Q: A lone tryptophan sits among the mostly helical residues of this site. The target is a bacterial RelE/ParE family toxin from a type II toxin-antitoxin system, and the binder is a nanobody.

Target sequence: MRIFKTKWFAREASSHGISDDELYQAIQSALQGKVVDLGGGVYKKRLNKNRDRAIILTKSAGYWFYTFLYAKQDMANINHRELMGFRELAKHYANLSEEKTTVLVKSKELVEIYDDSKK

Starting nanobody: EVQLVESGGGVVQPGGSLRLSCAASGFLVIASDMSWVRQAPGKGPEWVSSIRFVGGSIMYADSVKGRFTISRDNSKNTLYLQMNSLRPEDTALYYCAKDYDPNSSNYRSSQGTLVTVSS

How do the two fit together?

A: Every structure and binding effect here is inferred by computation, and none is measured. Numbering runs sequentially along each chain, without an antibody scheme.

In the binder's first variable loop, CDR1, Gly26 makes a backbone hydrogen bond to target Ser107, and Phe27 rests against Glu109. Binder Leu28 meets target Tyr93 and Leu104, while Ile30 lies across Glu88, Leu89 and His92. In CDR2, binder Phe53 touches target Phe86, Val54 sits against Phe68, Glu82 and Phe86, and Gly55 makes a backbone hydrogen bond to Arg81. Elsewhere, binder Asn74 hydrogen-bonds to target Glu88, and Lys98 forms a salt bridge with Glu109.

Q: What happens with Ile58→Trp, at the end of the binder's CDR2?

A: Predicted binding is about the same, so the starting design remains the running best. Isoleucine has no stable contact with the target, whereas tryptophan reaches target Arg81. An aromatic ring can lie favorably against arginine, but this added contact brings no evident gain.

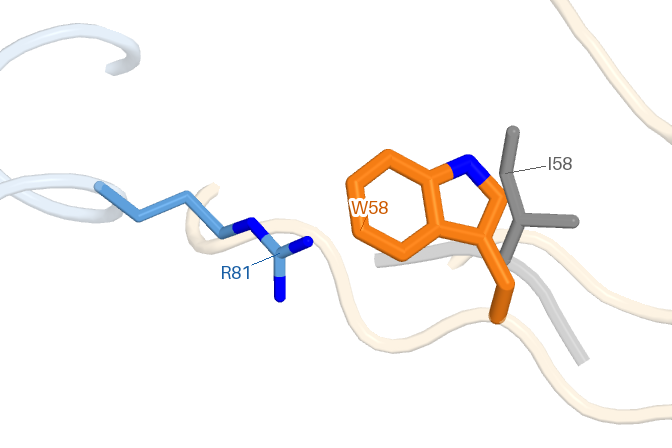
Ile58→Trp is shown near target Arg81, with the old side chain in gray, the new one in orange and the target in blue. Throughout, dashed lines are the polar contacts of just the one model drawn; the text goes by what most predictions agree on, which may be fewer bonds.

Q: And Ile58→Thr at the same position?

A: It is favored by the calculation and becomes the running best, so Thr58 is carried forward. Neither side chain keeps a contact with the target, which leaves the gain unexplained by the interface. A smaller, more polar residue may simply suit this position.

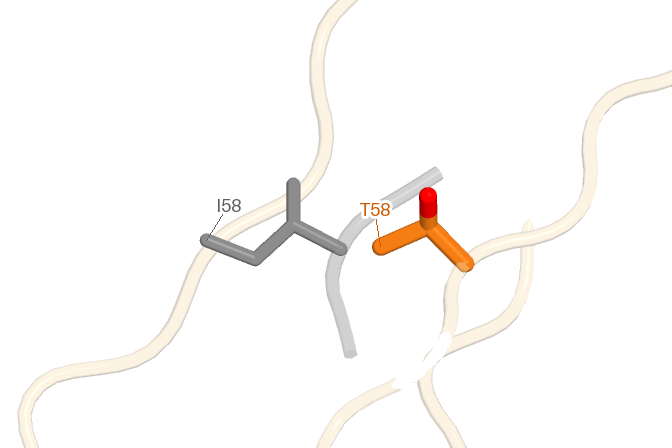
Ile58→Thr is shown with no target residue close enough to draw.

Q: How does Val54→Phe, in the middle of CDR2, fare?

A: Predicted binding is weaker, and valine stays. Phenylalanine keeps valine's contacts with target Phe68, Glu82 and Phe86 and extends to Met75 and Ile78. Touching more nonpolar surface does not help here, perhaps because the ring fits the space less comfortably than compact valine.

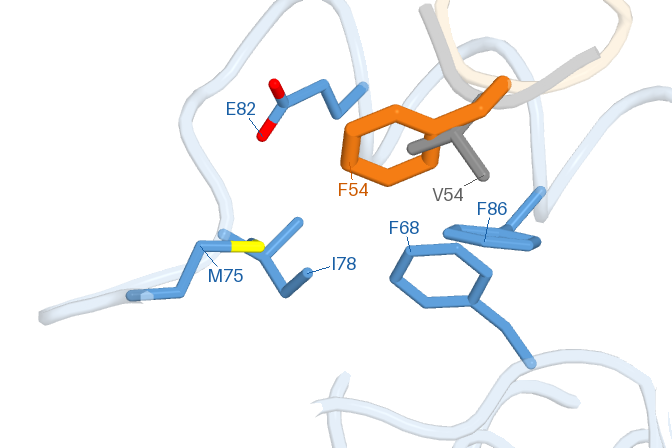
Val54→Phe appears among target Phe68, Met75, Ile78, Glu82 and Phe86.

Q: What about Gly26→Val, at the start of CDR1?

A: The candidate is roughly level with the running best and is not kept. Glycine's backbone hydrogen bond to target Ser107 gives way to glancing contact with Val103, Leu104 and Ser107. A little nonpolar contact may offset the lost bond.

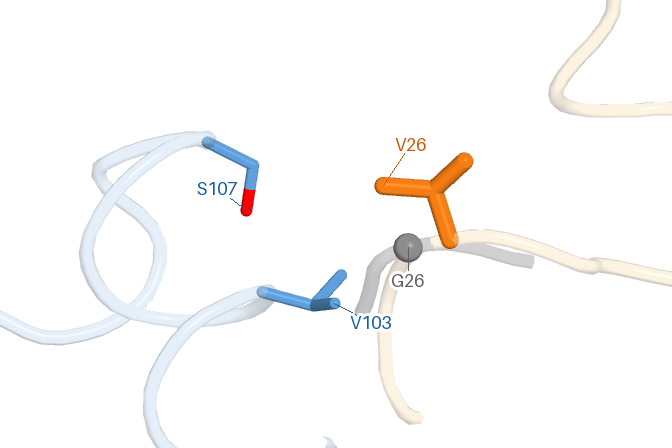
Gly26→Val is drawn beside target Val103 and Ser107.

Q: What does Val54→Lys do?

A: It is strongly disfavored by the calculation. Lysine still lies against target Phe68, Glu82 and Phe86, and it adds a salt bridge to Glu82. The likely cost is placing a flexible, charged side chain beside aromatic rings, where the ion pair may not repay the loss of surrounding water.

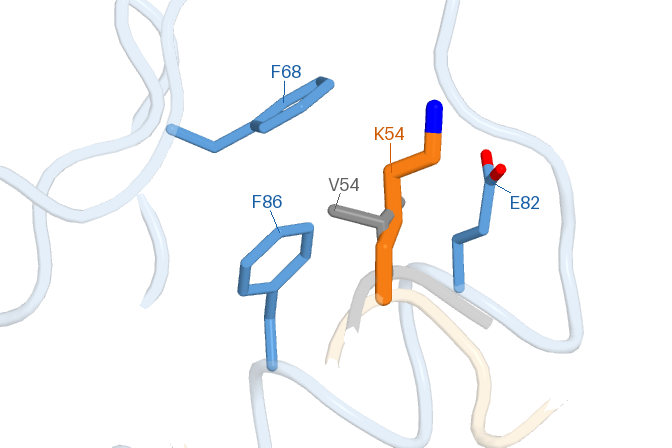
Val54→Lys is shown with target Phe68, Glu82 and Phe86.

Q: And Val54→Leu?

A: Predicted binding is much weaker. The candidate has no reliable bound arrangement, so there are no new contacts to compare with valine's. Both residues are hydrophobic, but valine branches at the beta carbon, next to the backbone, and leucine branches farther out. That suggests shape matters here.

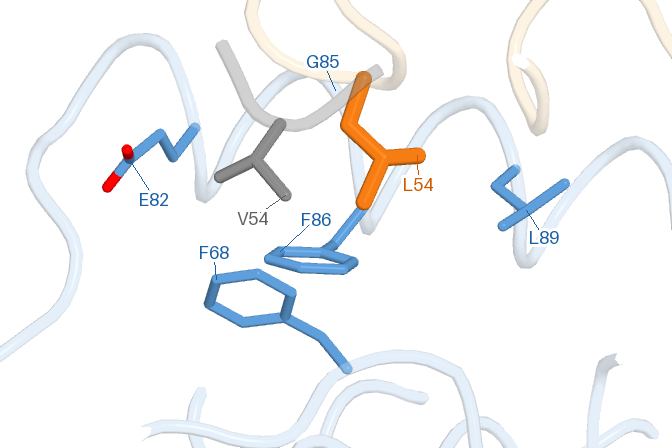
Val54→Leu appears with target Phe68, Glu82, Gly85, Phe86 and Leu89.

Q: Moving to the binder's CDR3, how does Asp99→Asn compare?

A: The calculation disfavors it by a wide margin. Neither residue holds a steady contact with the target in this comparison, so the contacts do not explain the drop. Asparagine preserves the size while removing the negative charge, which may matter for loop shape or longer-range attraction.

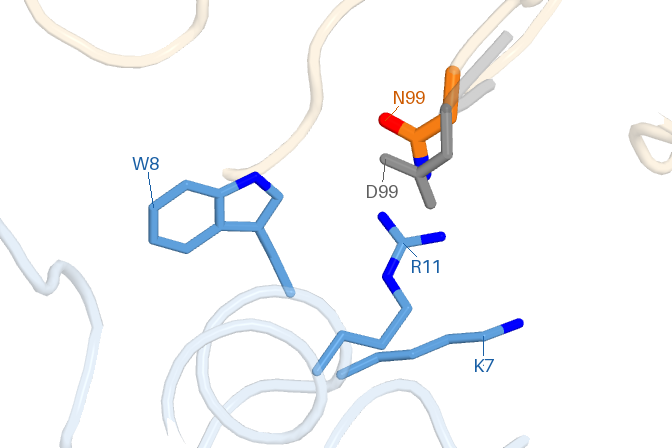
Asp99→Asn is drawn with target Lys7, Trp8 and Arg11.

Q: What is the result for Val54→Tyr?

A: Predicted binding is weaker than for the running best. Tyrosine retains target Phe68 and Phe86 but loses valine's contact with Glu82. As with phenylalanine, a large flat ring seems a poorer fit, even with aromatic neighbors.

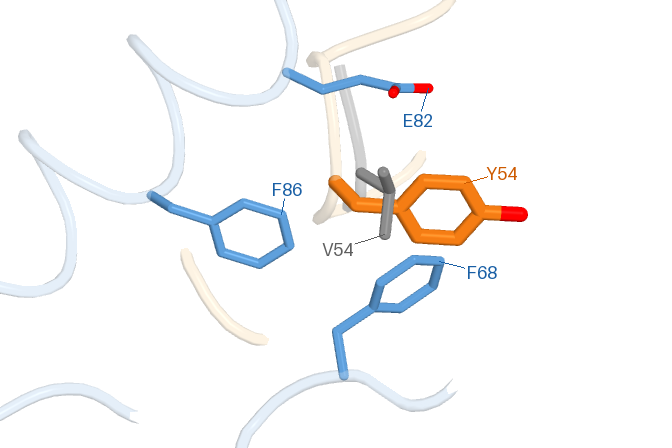
Val54→Tyr is shown beside target Phe68, Glu82 and Phe86.

Q: How about Ala31→Arg in CDR1?

A: It is heavily disfavored, and the calculation cannot place the binder with confidence. Alanine's methyl group rests on target Leu89. A long, charged side chain probably cannot be accommodated against that nonpolar surface.

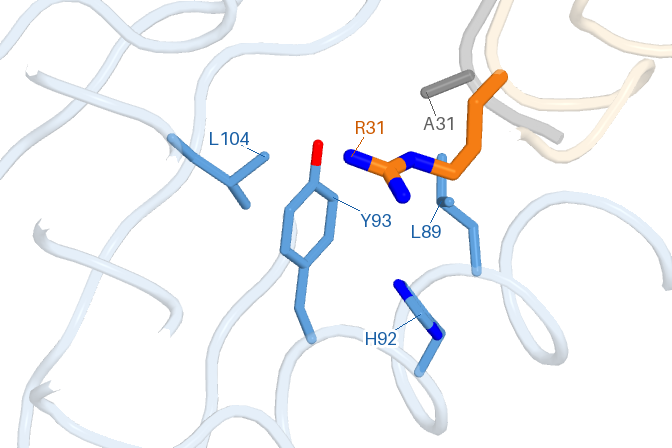
Ala31→Arg appears with target Leu89, His92, Tyr93 and Leu104.

Q: And Ala31→Val?

A: Predicted binding is again much weaker. Valine still touches target Leu89, but the binder shifts and its Phe53 loses contact with target Phe86. Together with the arginine result, this suggests that position 31 has very little room, so even modest nonpolar bulk disturbs a neighboring loop's fit.

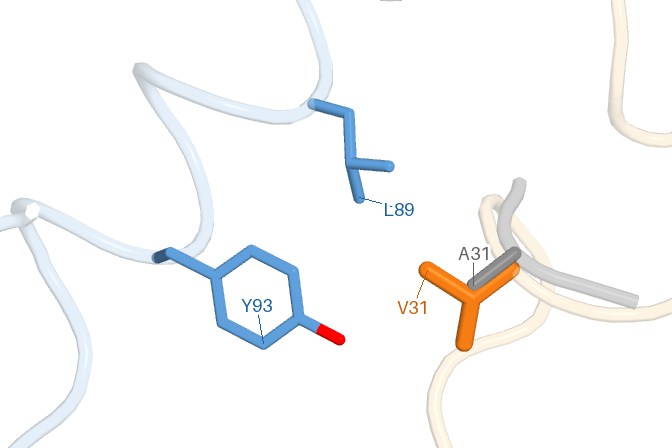
Ala31→Val is drawn next to target Leu89 and Tyr93.

Q: What comes of Arg52→Lys in CDR2?

A: The prediction is essentially unchanged, and arginine is retained. Neither residue engages the target consistently. Exchanging one long, positive side chain for another appears tolerable, although this does not show whether the charge is needed.

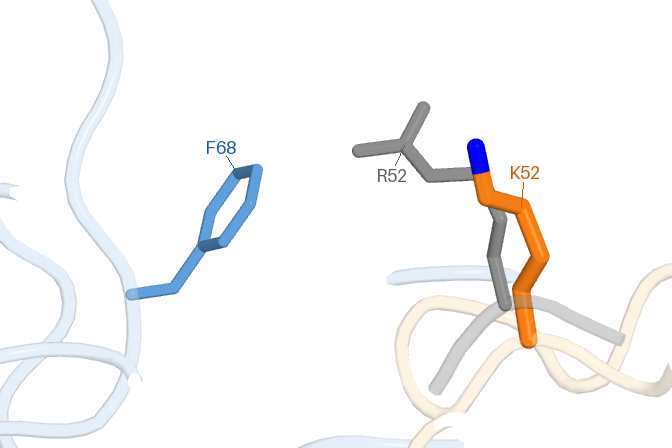
Arg52→Lys is shown with target Phe68.

Q: Where does Val54→Ile land?

A: Predicted binding is on a par with the running best, which keeps valine. Isoleucine meets the same target residues, Phe68, Glu82 and Phe86. It has leucine's size but valine's beta branching, so the contrast supports a preference for a nonpolar side chain that branches near the backbone.

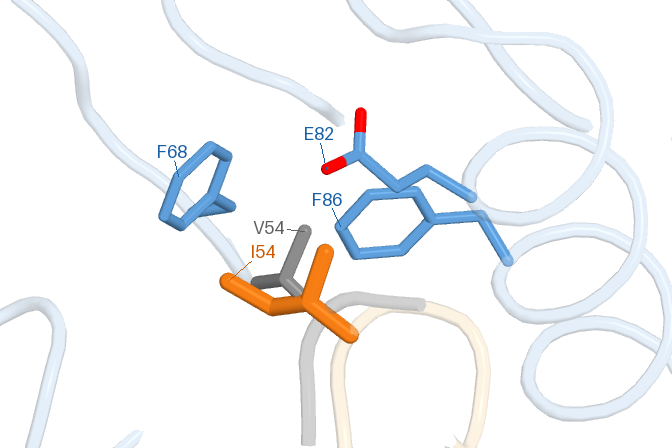
Val54→Ile appears among target Phe68, Glu82 and Phe86.

Q: What about Ile30→Thr in CDR1?

A: This substitution is strongly disfavored by the calculation. Isoleucine spans target Glu88, Leu89 and His92 along a helix, while the threonine candidate finds no dependable placement. Threonine is also beta-branched, but shorter and polar, so the missing hydrophobic surface is a plausible cause.

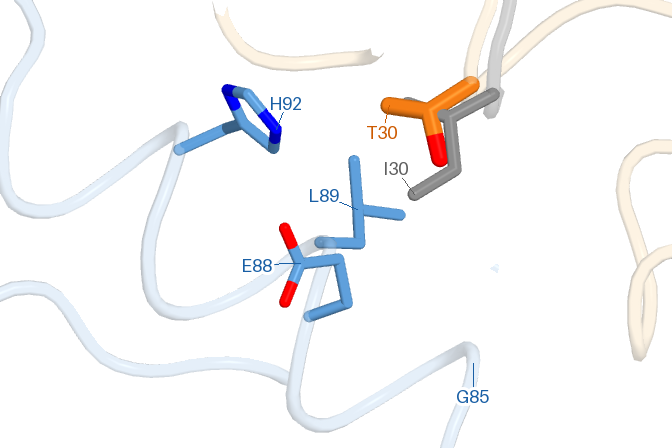
Ile30→Thr is drawn with target Gly85, Glu88, Leu89 and His92.

Q: How does Asp99→Tyr turn out?

A: Predicted binding is far weaker, with no convincing model of the complex. Aspartate has no persistent target contact in the running best, so no specific lost interaction accounts for this. Both asparagine and tyrosine remove its charge, which may complement the target's nearby Lys7 and Arg11.

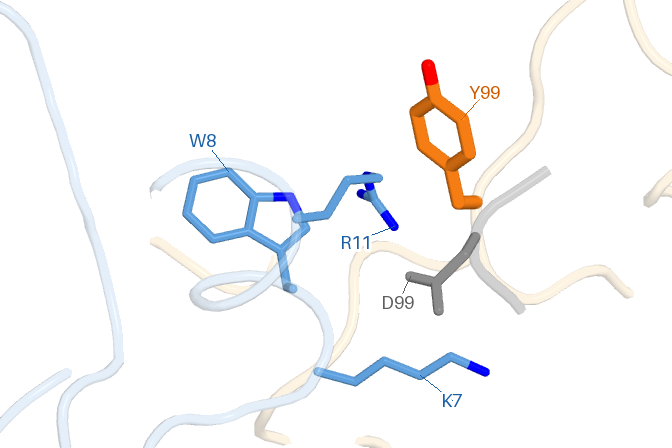
Asp99→Tyr is shown near target Lys7, Trp8 and Arg11.

Q: And Lys98→Arg, at the base of CDR3?

A: The calculation disfavors it sharply. Both residues form a salt bridge with target Glu109 and sit near the like charge of target Lys7, and binder Leu28 even gains contact with target His92. These contacts do not explain the loss. Arginine's broader charged group might balance attraction and repulsion less well.

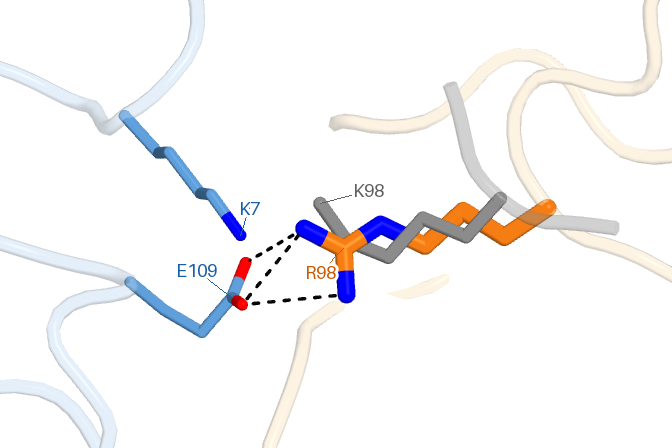
Lys98→Arg appears with target Lys7 and Glu109.

Q: What does Leu28→Ile do in CDR1?

A: It makes predicted binding much weaker. In the running best, leucine lies against target Tyr93. Isoleucine meets His92 instead, and binder Ile30 loses its contact with target Leu89. Moving the branch point seems to redirect the side chain and upset the packing around it.

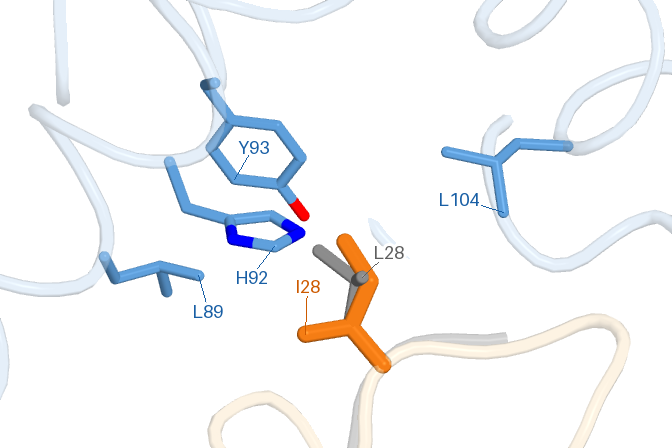
Leu28→Ile is drawn among target Leu89, His92, Tyr93 and Leu104.

Q: How does Asp33→Phe, farther along that loop, compare?

A: It is strongly disfavored by the calculation. Aspartate only grazes target Trp8, and with phenylalanine the binder's position becomes uncertain. An aromatic neighbor does not guarantee stacking; either the added bulk or the lost charge could be responsible.

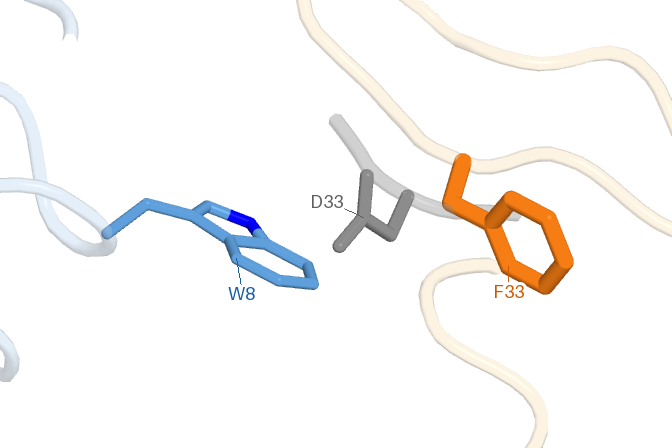
Asp33→Phe is shown beside target Trp8.

Q: What happens with Phe53→Arg in CDR2?

A: Predicted binding is much stronger, and this candidate becomes the running best. In the previous best, phenylalanine touches target Trp8 and Phe86. Arginine keeps only Trp8, where its positive group could interact favorably with the indole ring.

Other contacts adjust too. Binder Ala31 gains a backbone hydrogen bond to target Trp8, and binder Asn74 settles against Glu88. Binder Val54 picks up target Gly85 while leaving Phe68 and Glu82. The benefit may come from this wider rearrangement as much as from arginine's own contact.

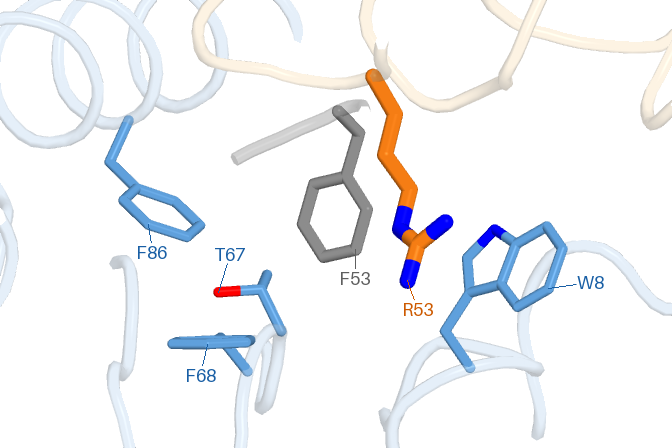
Phe53→Arg appears with target Trp8, Thr67, Phe68 and Phe86.

Q: Which design is best overall?

A: It is the one carrying Ile58→Thr + Phe53→Arg. Its predicted binding is much stronger than the starting design's, and its interface is modelled with confidence.

Final nanobody: EVQLVESGGGVVQPGGSLRLSCAASGFLVIASDMSWVRQAPGKGPEWVSSIRRVGGSTMYADSVKGRFTISRDNSKNTLYLQMNSLRPEDTALYYCAKDYDPNSSNYRSSQGTLVTVSS

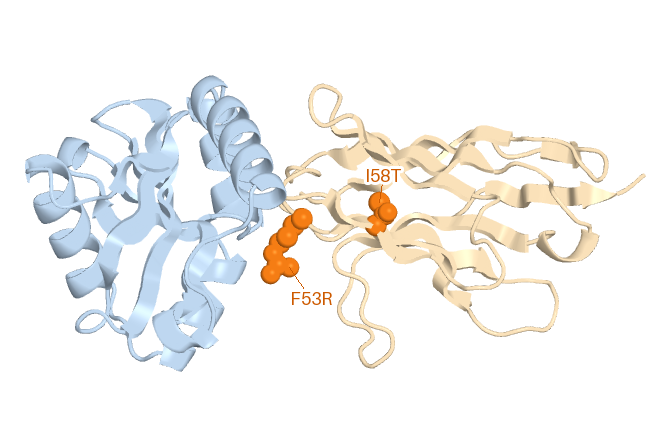
The final complex shows the target in pale blue and the binder in pale orange, with the side chains from Ile58→Thr + Phe53→Arg as orange spheres.

Q: What does this target want from a binder?

A: The predictions favor closely fitted nonpolar side chains along the target's helices. Binder Leu28 suits target Tyr93 and Leu104, and Ile30 covers Glu88, Leu89 and His92. Binder position 31 does best as small alanine, and position 54, beside target Phe86, as beta-branched valine or isoleucine, though those comparisons precede the Arg53 substitution.

Around target Trp8, they favor binder Arg53, a backbone hydrogen bond from Ala31, and aspartate at 33 and 99. In the final model, binder Asp99 lies against Trp8 and forms a salt bridge with target Lys7, while binder Lys98 pairs with Glu109. Hydrogen bonds from binder Gly26, Gly55 and Asn74 reach target Ser107, Arg81 and Glu88, respectively. Away from the contacts, threonine is preferred at binder position 58.

The calculation argues against enlarging 31, putting polar threonine at 30 or a ring at 33, neutralizing 99, or placing aromatics, lysine or leucine at 54. Even Leu28→Ile and Lys98→Arg are strongly disfavored, so the predictions call for matching side-chain shape as well as chemistry.